Engineer: The target is the tail terminator from Reyvirus: MSPTLAKQLATAQAEVARIERLMASDNYPVGTVVVPDLHADQVVIRKVRMVHDMYSFPSVPTSSYPVWVVQWLDFSCKSFPSLAAAMDSEFRGLDFTVIHEPSLEIPF

The starting minibinder is: MIEEKIKKAIYEILKYLKLDDSDPDIKIEKIGNGNYYYVEIEPKGNTATVLVADNTLSILFGDYLFKIKIQ

A model of the two together, with the target as the first chain:
């Protein structure tokens, strides 16, 4: 196999693997923390549970669901319905690395 | 005042999460010139980040993001 074709194949295989990881990322539990493979010293991406309308009658929240929050060093943040959406919006084309995956720890 | 509304929202979050077993001491600090606040909640170790936008408090606390409309 030529060196050029071998490089092209490796690039395609890496892109498939990246996409497969993004598709599988829905399976990470709430509390998972990832970083993009660039800018990892500037940002974290956290899977959290979003809760709406805590003040609603009869004072019980109507819904909660998982979202991914991109949080920068200045505490600014954006939420996304999936890690794929977060990566496509803020870190297009990059892969990610899991830096924390929760166990049976009780969150506070 | 916005800090009072933030404190009230934090009390409701603690109640929702069943962490309201004592009188929490809540300290609030505005971050820079934006609409972000940093919140420290005793007993030790509990913190939250609050964004105030569009008549809504977005509160990141533990593994939760709360959206609470400001009255």
């Amino acid at each position: 196999m030529s060196p050029t074709l071998a490089k092209q194949l490796a690039t395609a295989q890496a892109e498939v693997a990246r996409i497969e990881r993004l598709m599988a990322s829905d399976n990470y539990p709430v509390g998972t923390v990832v970083v993009p493979d660039l800018h990892a010293d500037q940002v974290v991406i956290r899977k959290v549970r979003m809760v709406h309308d805590m003040y609603s009658f009869p004072s019980v929240p109507t819904s909660s669901y998982p979202v991914w929050v991109v949080q920068w060093l200045d505490f600014s943040c954006k939420s996304f319905p999936s890690l794929a959406a977060a990566m496509d919006s803020e870190f297009r084309g990059l892969d990610f690395t899991v830096i924390h995956e929760p166990s049976l720890e009780i969150p506070f | 005042m916005i800090e009072e509304k933030i404190k009230k929202a934090i009390y409701e979050i603690l109640k929702y999460l069943k962490l309201d077993d004592s009188d929490p001491d809540i300290k609030i600090e505005k971050i820079g010139n934006g609409n972000y606040y940093y919140v420290e909640i005793e007993p030790k170790g509990n913190t939250a980040t609050v964004l105030v936008a569009d008549n809504t408090l977005s509160i990141l606390f533990g593994d939760y993001l709360f959206k609470i409309k400001i009255q």

Analyst: Every structure and binding outcome here is predicted, not measured.

Engineer: Rate the binder substitutions p.Ile13Tyr, p.Tyr16Asp and p.Asp63Ser together: do they help, hurt or make no difference?

Analyst: They are predicted to hurt badly. In the starting binder, Ile13 and Tyr16 of helix 1 lie against target Met54, while loop residue Asp63 meets target Val30 and Arg49. The variant has no reliable pose. Crowding Met54 and putting a charge beside it may spoil a hydrophobic contact, but no substitution is isolated.

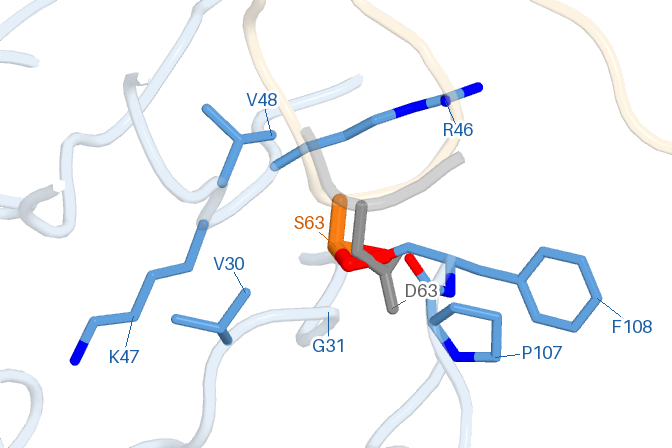
Binder p.Asp63Ser near target Val30, Arg46 and Phe108, with the old side chain gray, the new one orange and target residues blue. Only one of the repeated predictions is pictured each time, with dashes for its possible hydrogen bonds; only those that persist from model to model count as bonds in the text.

Engineer: Should p.Asp63Glu and p.Leu65Val go into affinity maturation?

Analyst: No; predicted binding falls sharply, with no dependable placement. Binder Leu65, in strand 5, pairs its backbone with target Arg49 and Val51 and rests against Met50. Shorter valine may cover that methionine poorly, though the longer glutamate could also contribute.

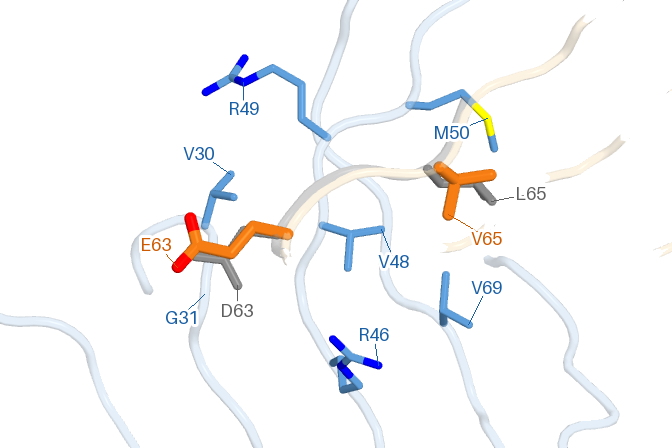
Binder p.Leu65Val and p.Asp63Glu near target Val30, Arg49 and Met50.

Engineer: Would p.Lys8Glu with p.Ala9Asp be preferred for engaging the target?

Analyst: No; neither design is predicted to bind better, so the start remains the incumbent. These helix 1 positions give up a glancing contact and a backbone hydrogen bond with target Tyr55, and binder Asp9 grazes target Phe57. Those Tyr55 contacts appear dispensable.

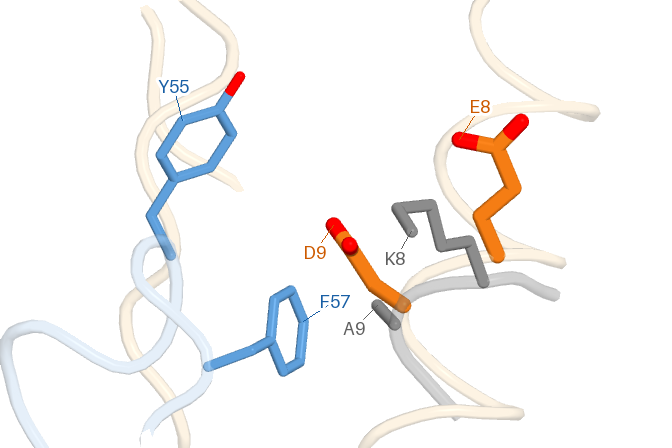
Binder p.Ala9Asp and p.Lys8Glu near target Tyr55 and Phe57.

Engineer: Would p.Tyr64Gly, p.Lys67Arg and p.Ile68Phe hurt the binder's grip?

Analyst: Yes, modelled binding weakens greatly. The original residues all sit in strand 5, together contacting target Arg49 and Val51 through Tyr55. The variant cannot be placed confidently. Glycine removes an aromatic ring and frees the backbone, which may unsettle the strand pairing.

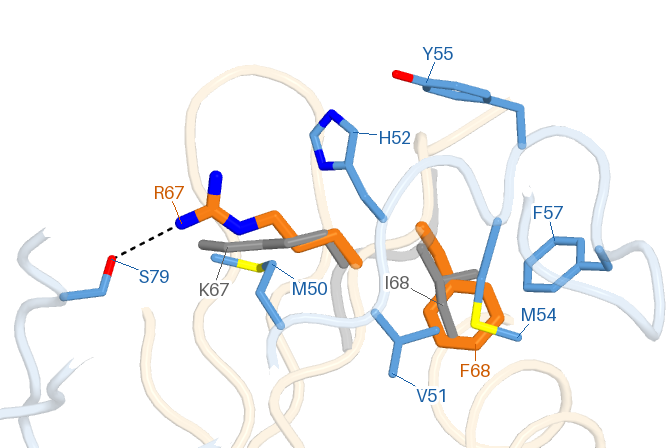
Binder p.Lys67Arg and p.Ile68Phe near target His52, Met54 and Tyr55.

Engineer: How do p.Tyr38Ile, p.Leu51Gln and p.Asp63Asn change affinity?

Analyst: They raise predicted affinity, and this becomes the incumbent. Binder Ile38 in strand 2 keeps the contact with target Phe75, and Gln51 in strand 3 newly brushes target Cys77. Binder Asn63 retains the aspartate's contacts and adds a backbone hydrogen bond to target Phe108. A neutral amide may suit that end of the target chain better than an acid, though the three substitutions share the credit.

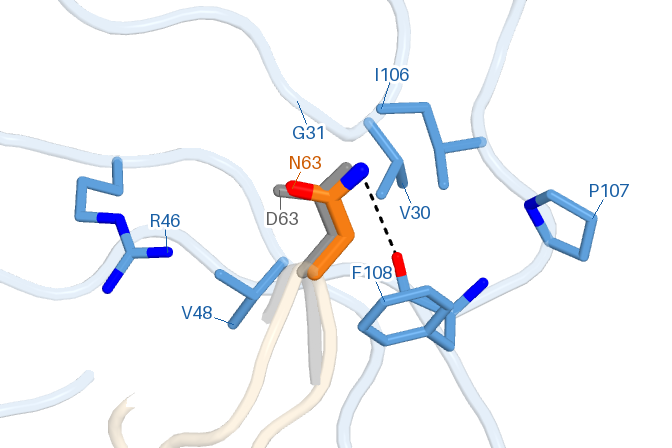
Binder p.Asp63Asn near target Val30, Pro107 and Phe108.

Engineer: Could p.Tyr16Met, p.Tyr64Phe and p.Lys67Arg boost binding?

Analyst: No, they are expected to reduce it. Binder position 16 keeps target Met54 but trades Val51 for Pro61. Position 64 loses target Phe108, and position 67 gains target Met50 while losing its backbone bond to Asp53. The tyrosines may offer a fit their replacements lack.

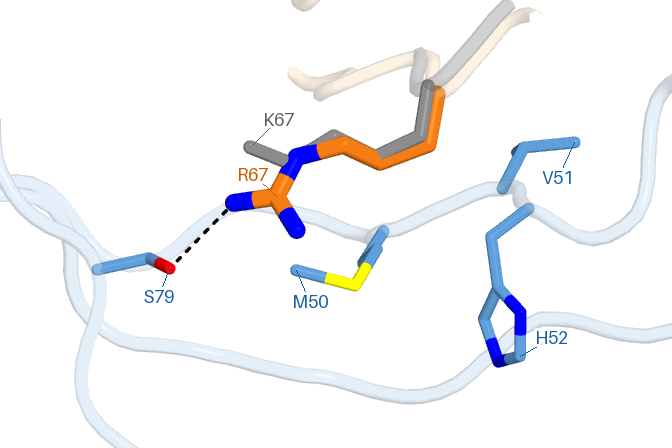
Binder p.Lys67Arg near target Met50, Val51 and His52.

Engineer: How would you rate p.Gly62Ala, p.Asn63Ser and p.Lys67Arg?

Analyst: They hurt predicted binding. The binder loop loses two hydrogen bonds, from position 62 to target Arg46 and from 63 to target Phe108, while Arg67 keeps the lysine's contacts. That points toward the loop, where glycine may allow a turn that alanine resists.

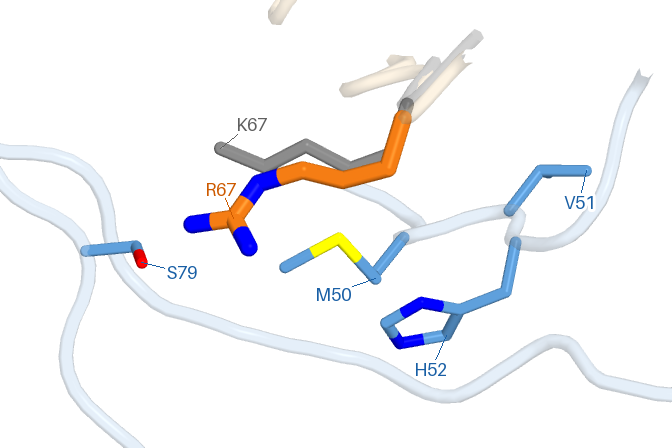
Binder p.Lys67Arg beside target Met50, His52 and Ser79.

Engineer: Should p.Lys67Arg and p.Lys69Ile be carried forward?

Analyst: They are optional; computed binding is about level, and the incumbent stays. Binder Arg67 holds target Val51 and His52 without the Asp53 bond, and position 69 only skims target Tyr55 either way. Arginine therefore seems an unlikely main cause of the earlier losses.

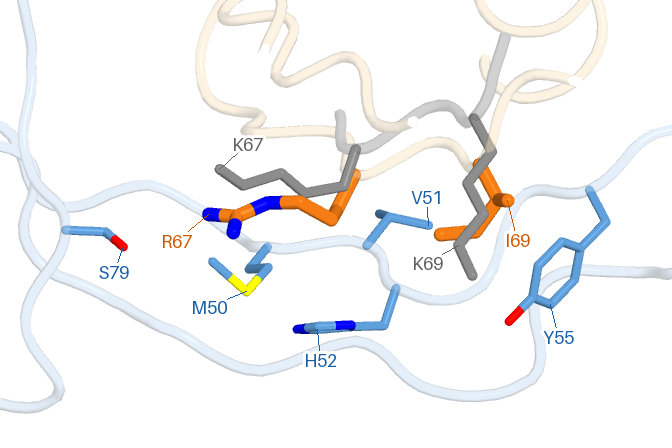
Binder p.Lys67Arg and p.Lys69Ile near target His52 and Tyr55.

Engineer: Would p.Leu60Val with p.Asn63Asp be preferred over the incumbent?

Analyst: No, the incumbent is predicted to bind better. Binder Leu60 in strand 4 sits against target Arg46 and Val48, whereas valine makes only faint contacts, perhaps for lack of reach. Restoring Asp63 also removes the backbone bond to target Phe108.

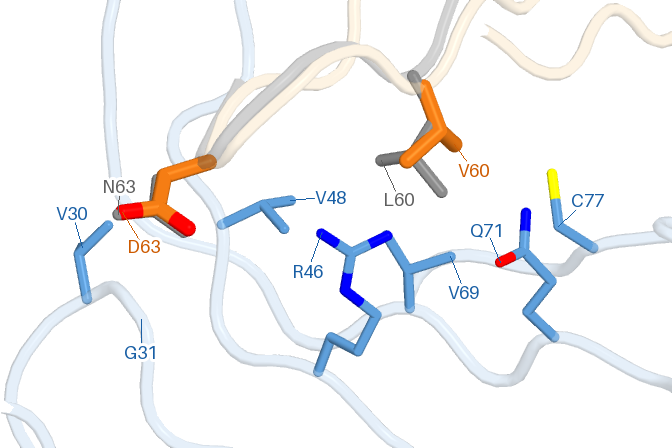
Binder p.Asn63Asp and p.Leu60Val near target Val30, Arg46 and Val48.

Engineer: Would p.Leu19Phe and p.Asn63Met loosen the grip?

Analyst: Yes, in the prediction they do. Both binder loop positions lose target Phe108, although Met63 picks up target Gly31. Neighbouring binder Gly62 also loses its bond to target Arg46, suggesting that extra hydrophobic contact cannot make up for a disturbed loop.

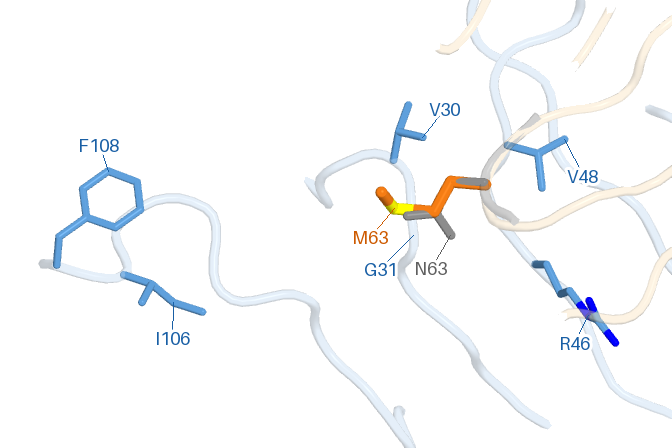
Binder p.Asn63Met near target Val30, Gly31 and Phe108.

Engineer: What do p.Leu65Asn and p.Ile68Leu do to affinity?

Analyst: They lower predicted affinity steeply. Binder Asn65 preserves the strand pairing and even adds a hydrogen bond to target Ser79. However, position 68 shifts from target Met54 to Phe57, and binder Phe66 loses Met54 too. Uncovering that methionine and burying a polar amide against target Met50 could both be costly.

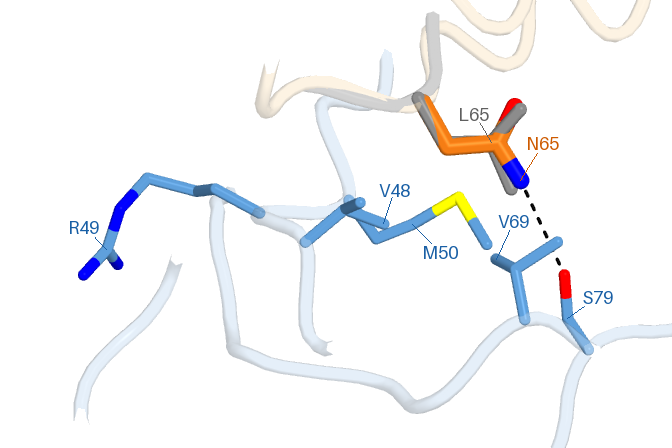
Binder p.Leu65Asn near target Arg49, Met50 and Ser79.

Engineer: Could p.Lys8Trp, p.Thr49Pro and p.Asn63Met strengthen binding?

Analyst: No, modelled binding drops. Binder Trp8 just reaches target Phe57, and Met63 gains target Gly31 and Ile106 but again forfeits the Phe108 bond. Binder Pro49 stays on target Phe75 while binder Ile31 leaves it. Proline lacks a backbone hydrogen-bond donor and may distort strand 3.

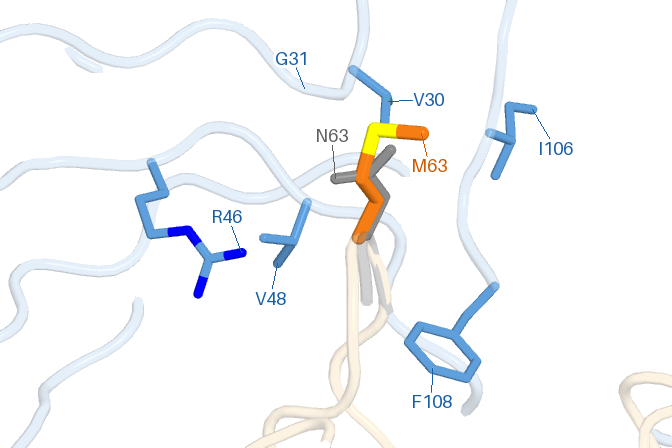
Binder p.Asn63Met near target Gly31, Ile106 and Phe108.

Engineer: Rate p.Tyr36Ile with p.Lys67Ile: helpful, harmful or neutral?

Analyst: Helpful, by prediction, and this trial supplies the new incumbent. Binder Ile36 in strand 2 keeps target Phe75 and Ser76. Binder Ile67 loses the bond to target Asp53 but adds Met50 alongside His52, plausibly a good setting for a strand-favoring hydrophobic residue. Elsewhere, binder Gln51 meets target Ser76 and hydrogen-bonds to the Cys77 backbone, while binder Ile31 and Thr49 ease off Phe75. Either substitution could be responsible.

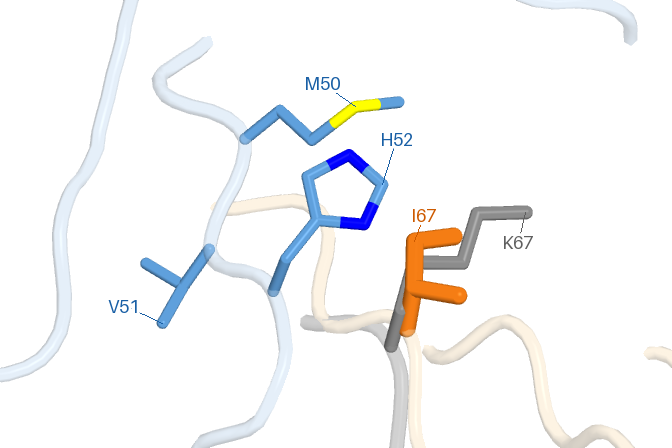
Binder p.Lys67Ile near target Met50, Val51 and His52.

Engineer: Should p.Leu60Ile and p.Tyr64Lys join them?

Analyst: No; they severely undermine predicted binding. Binder Tyr64 lies across target Arg49 and Val51, which lysine only grazes. Binder Ile60 settles against target Cys77, and binder Gln51 loses target Ser76. Replacing a ring with a positive charge beside Arg49 is a plausible cause, though it is not isolated.

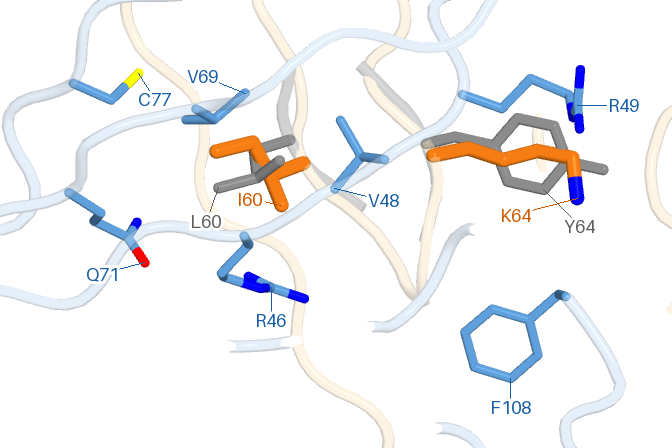
Binder p.Tyr64Lys and p.Leu60Ile near target Arg49, Cys77 and Phe108.

Engineer: Would p.Asn46Arg with p.Thr49Ser be preferred over the incumbent?

Analyst: Yes, it is predicted to bind better and takes over. In strand 3, binder Arg46 reaches target Phe108, where asparagine had no lasting contact. Binder Ser49 turns threonine's faint contacts into a hydrogen bond with target Gln71 and firmer contact with Phe75. Arginine can lie against aromatic rings, and the smaller serine may position its hydroxyl more easily.

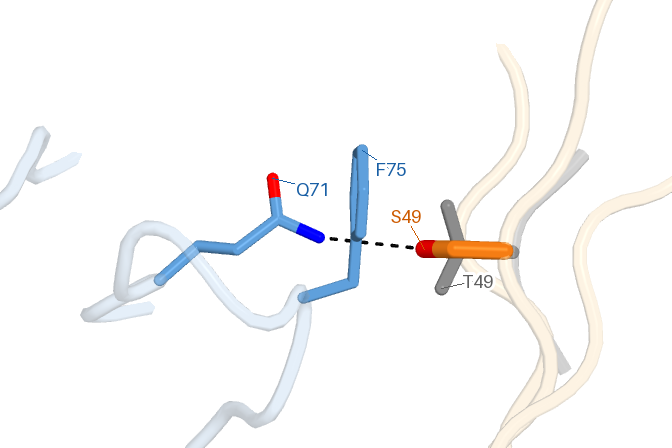
Binder p.Thr49Ser near target Gln71 and Phe75.

Engineer: Would p.Glu12Lys and p.Ala53Glu hurt the grip?

Analyst: No, binding is expected to hold steady, and the incumbent stays. Binder position 12 moves from target Tyr55 to Phe57, and position 53 in strand 3 makes no consistent contact either way. Charge at these sites seems to matter little.

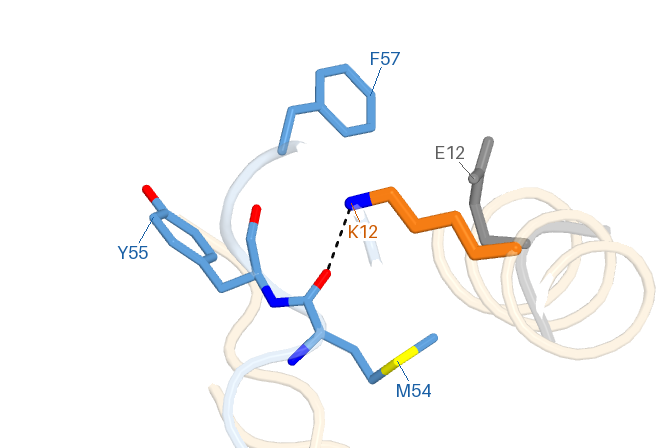
Binder p.Glu12Lys near target Met54, Tyr55 and Phe57.

Engineer: Which design is best overall?

Analyst: The one carrying p.Tyr36Ile, p.Tyr38Ile, p.Asn46Arg, p.Thr49Ser, p.Leu51Gln, p.Asp63Asn and p.Lys67Ile. It has a confidently modelled interface and far better predicted binding than the start: MIEEKIKKAIYEILKYLKLDDSDPDIKIEKIGNGNIYIVEIEPKGRTASVQVADNTLSILFGNYLFIIKIQ

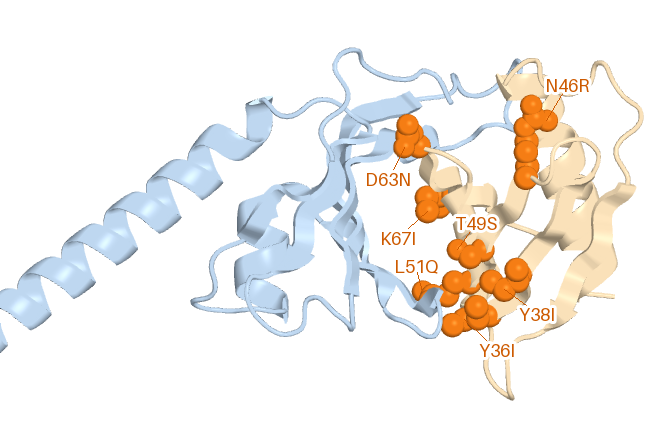
The final complex, with the target pale blue, the binder pale orange and side chains that differ from the start as orange spheres.

Engineer: What does this target want from a binder?

Analyst: The predictions favor backbone pairing with target Arg49 and Val51, supported by aromatic and hydrophobic side chains along binder strand 5: Tyr64, Leu65, Phe66, Ile67 and Ile68. Binder Ile13, Tyr16 and Phe66 cover target Met54. Before that strand, they favor leucine at 60, glycine at 62 and asparagine at 63, with binder Leu19 and Arg46 helping to surround target Phe108.

Around target Phe75, the favored design has isoleucines at binder 36 and 38, while polar Ser49 and Gln51 hydrogen-bond to target Gln71 and Cys77 respectively. Binder positions 8, 9, 12, 53 and 69 look tolerant.

The predictions argue against removing the ring at 64, making 65 smaller or polar, uncovering target Met54 or disturbing the loop at 62 and 63. Because every trial combines substitutions, each of these preferences remains an inference.